# Fitting a minibinder to Immunity protein 10

The binder covers a face of Immunity protein 10, from the Telluria group, made of β-strands and the loops around them. The strands present a mixture of hydrophobic and polar side chains, and one bordering loop is rich in acidic residues. The 63-residue binder lays its first helix across this face, with a loop and a second helix alongside.

Target sequence, possibly a single domain: MKNIFTFRAASIAAQEADDSYIVGFADSRSQPQEYIILQRSVYPDGEPDEDEPDTYFLEINDQATSGYGGIQSATLSQDSFTLVLADDNEYSDGLTAVTVRFDAAQLPADLKQYLGQIFHGTDCTFTAS

Starting binder: MRKLLKSQVKRLLFLLNFGRDGYKDFSEETRERIKKRALDILEEGKDDEEFEKSKEEIKKAIA

Here is the predicted structure of the unmutated complex.
Amino acid sequence: MKNIFTFRAASIAAQEADDSYIVGFADSRSQPQEYIILQRSVYPDGEPDEDEPDTYFLEINDQATSGYGGIQSATLSQDSFTLVLADDNEYSDGLTAVTVRFDAAQLPADLKQYLGQIFHGTDCTFTAS
Amino acid sequence: MRKLLKSQVKRLLFLLNFGRDGYKDFSEETRERIKKRALDILEEGKDDEEFEKSKEEIKKAIA
Repeated sequence: MKNIFTFRAASIAAQEADDSYIVGFADSRSQPQEYIILQRSVYPDGEPDEDEPDTYFLEINDQATSGYGGIQSATLSQDSFTLVLADDNEYSDGLTAVTVRFDAAQLPADLKQYLGQIFHGTDCTFTAS
Repeated sequence: MRKLLKSQVKRLLFLLNFGRDGYKDFSEETRERIKKRALDILEEGKDDEEFEKSKEEIKKAIA
């Protein structure tokens, strides 16, 4: 049976730093217990290629449940964000998808752009509506 | 600073921004998890000369 992890985000944040894009969805600002973080480094600037893969990083709920790659598709709508995980992902036993729900009014204006940058050039198909 | 260490620092600081006043707005359980994560990063970067600014930022954030 497929496992789908679903939670409702009370906080959504997106930022661009000097060397990365970061997006996060969390169930609480003060006590995040259910969350995802997506990150993409934008400056693989002459560092040896073994330092960090040129792809996105995903964390689910816990630093120990994290890694690079492993998402088949990502879909953003006005009130949800869904990750369909690759069949051979190593995030959690039996996990096939993560679904985040939220109020459309909470969606940051820049979120679509930042997610596009995170998934750009990777095997993950990103769709936004 | 190595890209992996930089990425770890960015995620830590991002998590801290969910709180209104950062670290102090978190529950005690959440603070302990974040503190352990921060200490692991500080240990990994202890000998990296370019890590000093990040080290101080992390220490201030969890003080």

All structures and effects on binding here are predictions, not measurements, and may be mistaken. Each variant is built from and compared with the reference, the best design up to that point. Changed residues always belong to the binder, and their contact partners to the target.

## Threonine in place of Ser7

Ser7, in the first helix, hydrogen-bonds to the target's Ser41 and Glu52. With threonine, predicted affinity improves, and this variant becomes the reference. Thr7 only grazes its neighbours, but binder Arg11 gains a salt bridge to Glu59 and binder Phe18 gains contact with Phe25. Any benefit may therefore be indirect.

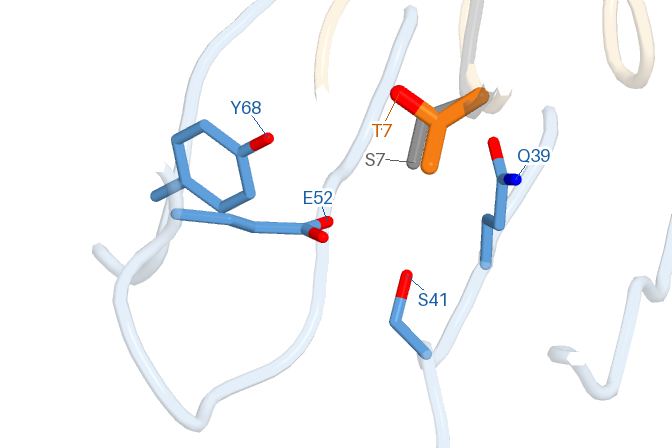
Threonine (orange) in place of Ser7 (gray), with target Gln39, Ser41, Glu52 and Tyr68 in blue. The close-ups each come from a single predicted structure, whose polar contacts are dashed; some don't hold up in repeat predictions, and the text doesn't count them.

## Leucine in place of Phe18, histidine in place of Ser27

Phe18, in the first helix, rests against the target's Ser11, Gly24, Phe25, Ala26, Pro32 and Tyr35. Ser27, in the following loop, pairs its backbone with that of Ser30. Predicted affinity is compromised, and the pair is dropped. The binder cannot be placed reliably, so neither change can be singled out.

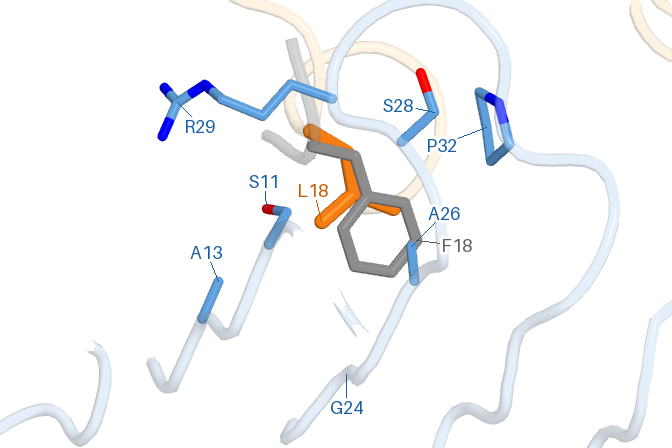
Leucine in place of Phe18, near target Ser11, Gly24, Ala26 and Pro32.

## Methionine in place of Leu15, lysine in place of Arg20

Leu15, in the first helix, touches the target's Tyr35 and Ile37, while the loop residue Arg20 lies near the like-charged Arg29. Given these changes, the binder is predicted to bind better, and both are kept. Met15 retains the same partners, and Lys20 makes no lasting contact. Relief of charge repulsion is plausible, though a better fit by flexible methionine could also contribute.

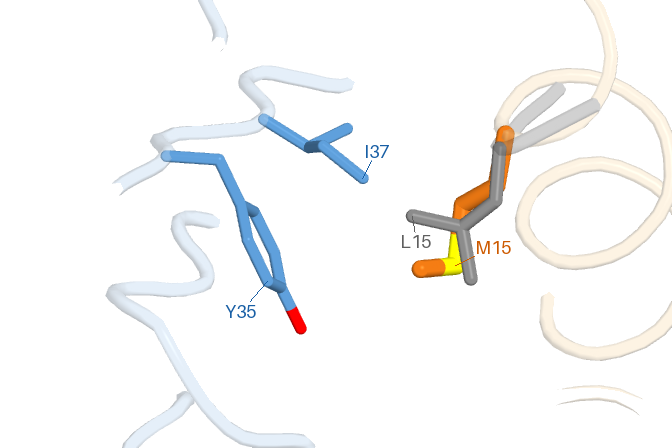
Methionine in place of Leu15, beside target Tyr35 and Ile37.

## Glutamine in place of Glu29

Glu29, in the second helix, hydrogen-bonds to the target's Gln31. Relative to the reference, the glutamine variant is expected to bind about the same, and it is not adopted. The bond survives, suggesting that it needs no negative charge, although binder Arg37 loses its hydrogen bond to Gln63.

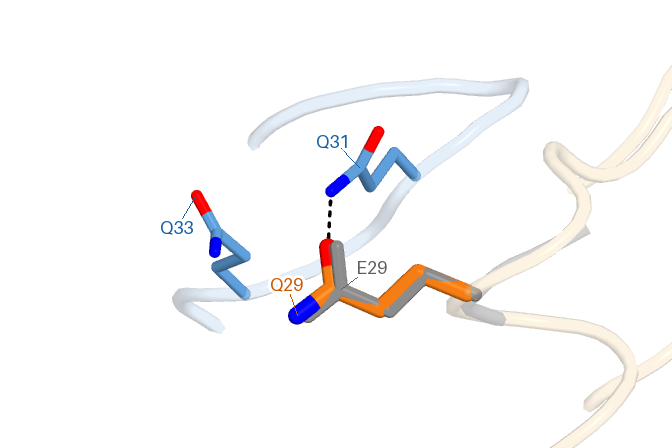
Glutamine in place of Glu29, near target Gln31 and Gln33.

## Serine in place of Leu4, serine in place of Thr7

In the first helix, Leu4 leans against the target's Glu52, and Thr7 now has a backbone-mediated hydrogen bond with Gln39. The two serines yield a tighter predicted binder, which becomes the reference. Ser4 hydrogen-bonds to Asp51, and Ser7 recovers its bonds to Ser41 and Glu52, while binder Arg11 gives up its salt bridge. Small hydroxyl side chains seem to suit this acidic edge, but their separate contributions are unknown.

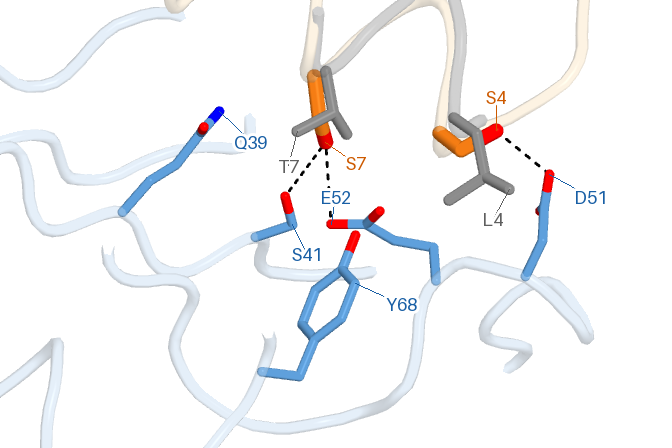
Serines in place of Leu4 and Thr7, among target Gln39, Ser41, Asp51 and Glu52.

## Valine in place of Ser7, glutamate in place of Met15

Ser7 bonds to the target's Gln39, Ser41 and Glu52, and Met15 touches Ile37. The variant's computed binding is judged far worse, and it is discarded. No dependable binding geometry emerges. Valine lacks the hydroxyl that serine and threonine share, and glutamate brings charge to a hydrophobic contact; either could be responsible.

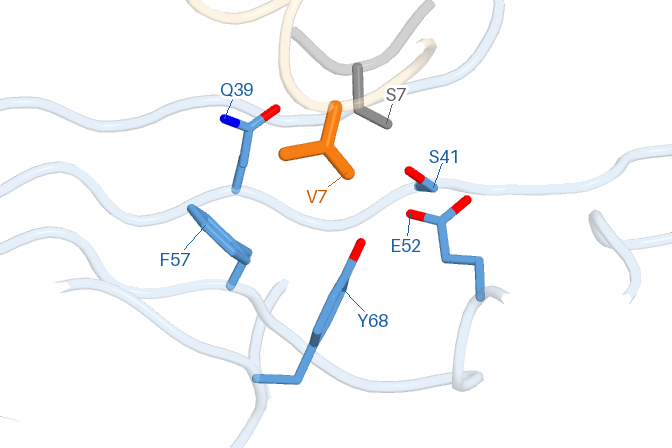
Valine in place of Ser7, near target Gln39, Ser41 and Glu52.

## Arginine in place of Lys3

Lys3, at the start of the first helix, lies against the target's Tyr43, Asp49 and Glu52 and bonds to the backbone of Glu47. With arginine, predicted affinity hardly departs from the reference, so lysine stays. Arg3 keeps the same packing partners and trades the Glu47 bond for a backbone-mediated one with Asp51. Either long, positive side chain appears to suit this loop.

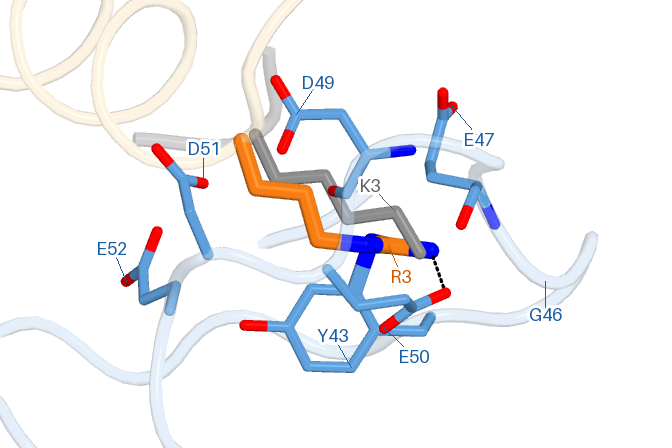
Arginine in place of Lys3, beside target Tyr43, Glu47, Asp49, Asp51 and Glu52.

## Tyrosine in place of Ser4, leucine in place of Arg11

Ser4 bonds to the target's Asp51. Arg11, midway along the first helix, stretches over Ile37, Gln39 and Phe57 and hydrogen-bonds to Gln39. Predicted affinity is severely compromised, and neither change is kept. Leu11 preserves the packing without the hydrogen bond, and Tyr4 settles against Phe57 and Tyr68. Binder Arg2 and Lys3 lose contacts with the acidic loop, suggesting that the new hydrophobic contacts come at the cost of displacing this end of the helix.

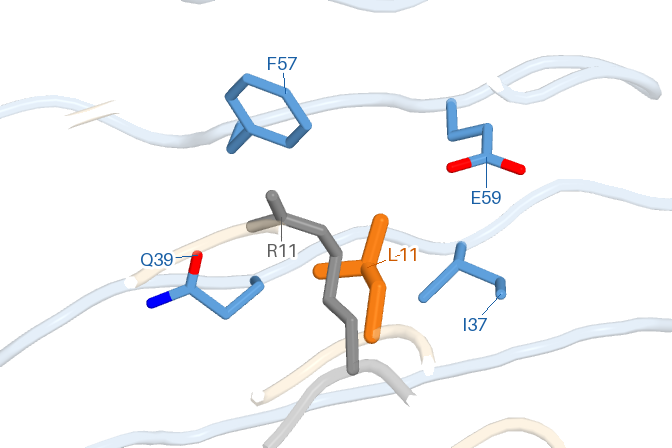
Leucine in place of Arg11, against target Ile37, Gln39, Phe57 and Glu59.

## Methionine in place of Phe18

Phe18 covers a broad patch that includes the target's Gly24, Phe25, Ala26, Pro32, Tyr35 and Ile37. Given methionine, the binder is predicted to bind worse, so phenylalanine stays. Met18 reaches only Ser11, Ala13 and Gly24, and binder Phe14, Asn17 and Phe26 also lose contacts. A slender chain apparently cannot replace a flat ring here.

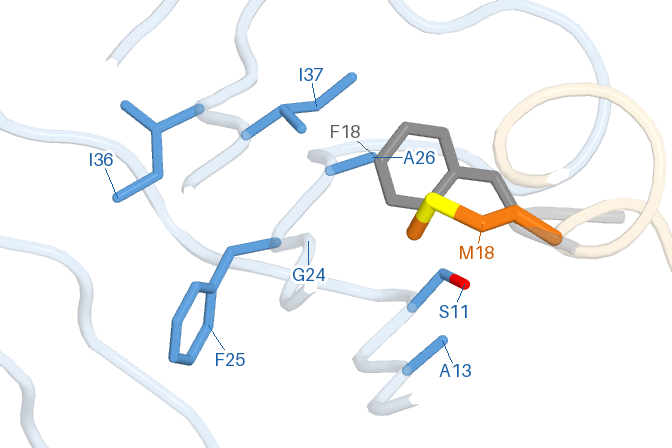
Methionine in place of Phe18, near target Ser11, Ala13, Gly24 and Ala26.

## Tyrosine in place of Phe18

Tyrosine adds only a hydroxyl to the ring that lies over the target's Gly24 and Ala26. Relative to the reference, this variant is expected to bind far worse, and it is set aside. Tyr18 instead meets Ser11, Ala13 and Arg29, hydrogen-bonding to Ser11, and distant binder Lys3 loses contacts. The original site may have no room for the hydroxyl, forcing the binder to shift.

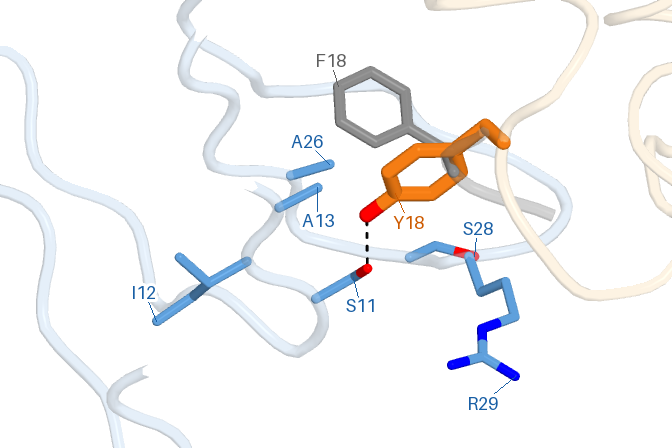
Tyrosine in place of Phe18, with the old binder laid onto the new pose, near target Ser11, Ala13 and Arg29.

## Serine in place of Gly19

Gly19, in the loop just after the first helix, only brushes the target's Arg29. Serine yields a tighter predicted binder and joins the reference. Its contact with Arg29 is equally faint, so the contacts do not explain the gain. Serine might restrain the loop, but that is conjecture.

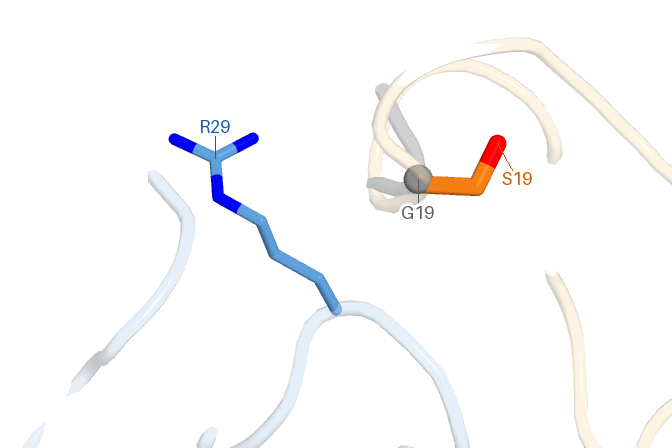
Serine in place of Gly19, beside target Arg29.

## Lysine in place of Arg2, phenylalanine in place of Lys3

Arg2, just before the first helix, forms a salt bridge with the target's Asp51. Lys3 now forms one with Asp45, alongside its other loop contacts. Computed binding is judged far worse, and the reference stands. Lys2 touches Asp51 without a salt bridge, Phe3 moves over to Phe57, Ser66, Gly67 and Tyr68, and binder Ser4 loses Asp51. Removing the charge at position 3 may release the helix from the loop, though neither change is tested alone.

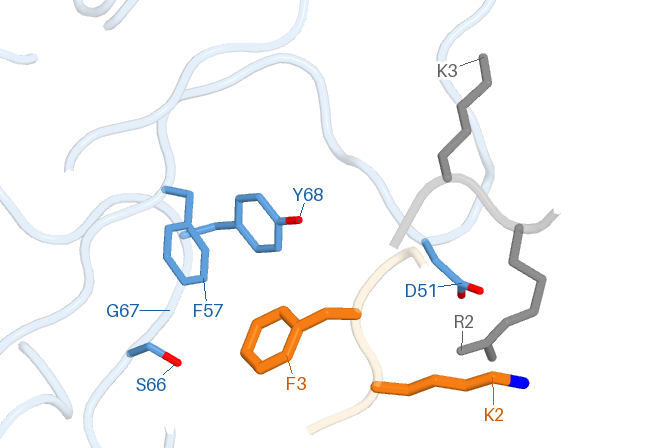
Lysine in place of Arg2 and phenylalanine in place of Lys3, with the old binder laid onto the new pose, near target Asp51, Phe57 and Tyr68.

## Aspartate in place of Arg11, tyrosine in place of Glu29

Arg11 spans the target's Ile37, Gln39 and Phe57, and Glu29 bonds to Gln31. Predicted affinity declines steeply, and the pair is rejected. Asp11 loses those partners and sits near the like-charged Glu59, while Tyr29 rests against Gln31. Binder Arg2 and Lys3 also lose their salt bridges. A short, acidic residue at position 11 is the likelier cause, since position 29 tolerates glutamine, but tyrosine is not cleared.

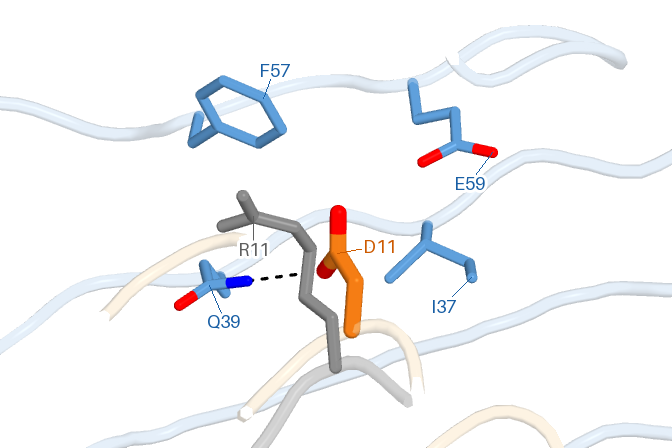
Aspartate in place of Arg11, near target Ile37, Gln39, Phe57 and Glu59.

## Leucine in place of Phe18

Leucine now appears alone, replacing the ring that touches the target's Gly24, Phe25, Ala26, Pro32 and Ile37. Predicted affinity is badly compromised, and phenylalanine is retained. Leu18 loses that packing and shows only a backbone-mediated bond with Arg29, while binder Phe14 and Asn17 lose contacts. Hydrophobicity seems insufficient without the right shape.

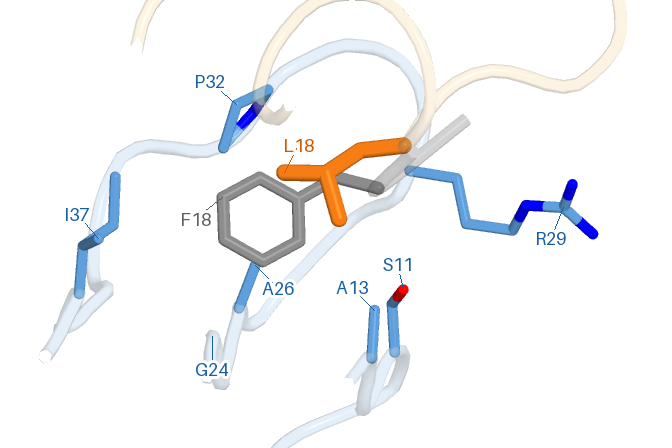
Leucine in place of Phe18, near target Gly24, Ala26, Arg29, Pro32 and Ile37.

## Lysine in place of Glu29

This change reverses the charge of the residue bonded to the target's Gln31. Given lysine, the binder is predicted to bind much as before, so glutamate remains. Lys29 merely skims Gln31 and Gln33, and binder Ser27 picks up a bond to Gln31. Charge at position 29 appears to matter little.

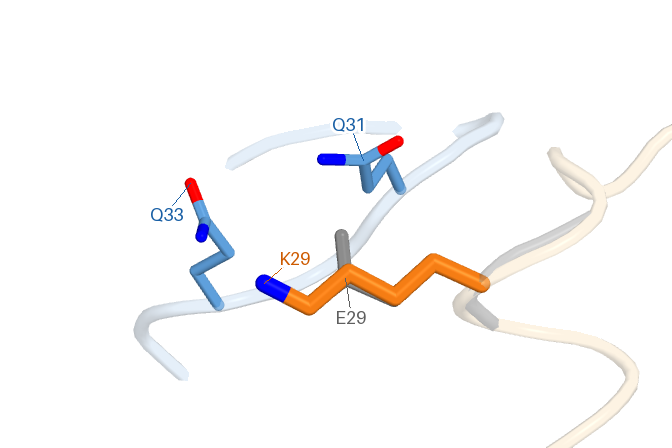
Lysine in place of Glu29, near target Gln31 and Gln33.

## Asparagine in place of Ser7, histidine in place of Phe18

Ser7 bonds to the target's Gln39, Ser41 and Glu52, and Phe18 covers the patch around Gly24. Relative to the reference, this variant is expected to bind far worse, and it is not kept. Asn7 bonds to the same partners, but His18 leaves the patch for Ala13 and Arg29, and binder Arg11 and Phe14 lose Ile37. The smaller, polar ring is the likelier cause, in line with the other replacements of Phe18, although asparagine may contribute.

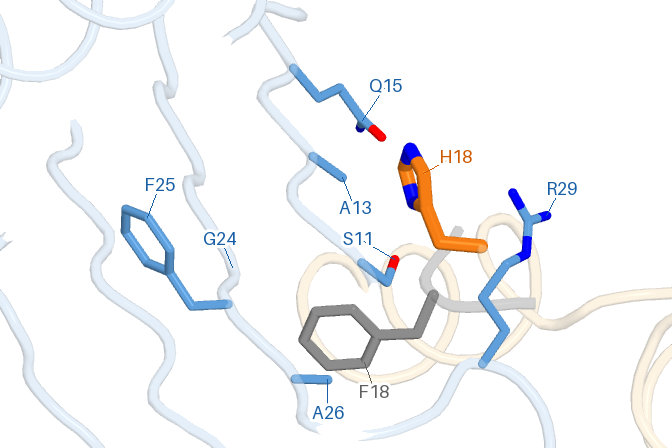
Histidine in place of Phe18, near target Ala13, Gly24, Ala26 and Arg29.

## What the target asks of a binder

The best design is the reference established by serine in place of Gly19. It differs from the start at Ser4, Met15, Ser19 and Lys20, with position 7 back to serine. It is predicted to bind far better than the start, through a confidently modelled interface.

Final binder: MRKSLKSQVKRLLFMLNFSKDGYKDFSEETRERIKKRALDILEEGKDDEEFEKSKEEIKKAIA

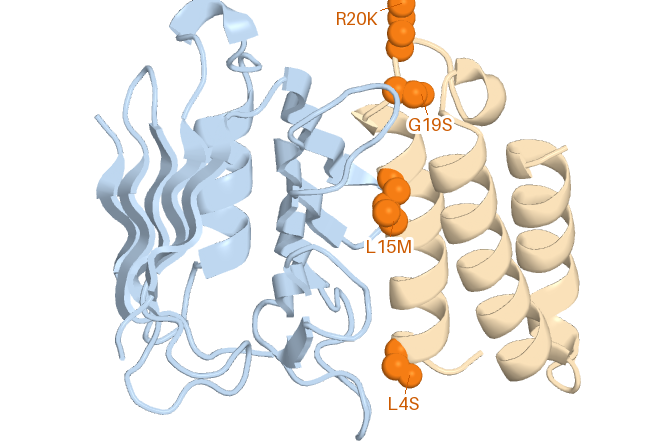
The final complex, with the target pale blue, the binder pale orange and side chains that differ from the start as orange spheres.

The predictions favor a hydrophobic core built on binder Phe18, over the target's Gly24, Phe25 and Ala26, flanked by binder Met15 and the never-varied Phe14. Methionine, leucine and tyrosine at position 18 each weaken predicted binding.

Toward the acidic loop, they favor positive residues at binder positions 2 and 3, serine at 4 and a small hydroxyl side chain at 7. Binder Arg11 links the two regions, combining a long hydrophobic stem with a polar tip. Serine at 19 is preferred to glycine, and position 29 accepts acidic, neutral or basic polar residues.

The changes to avoid are replacements of Phe18 and, on the weaker evidence of paired changes, aromatic residues at 3 or 4, acidic residues at 11 or 15, leucine at 11 and valine at 7.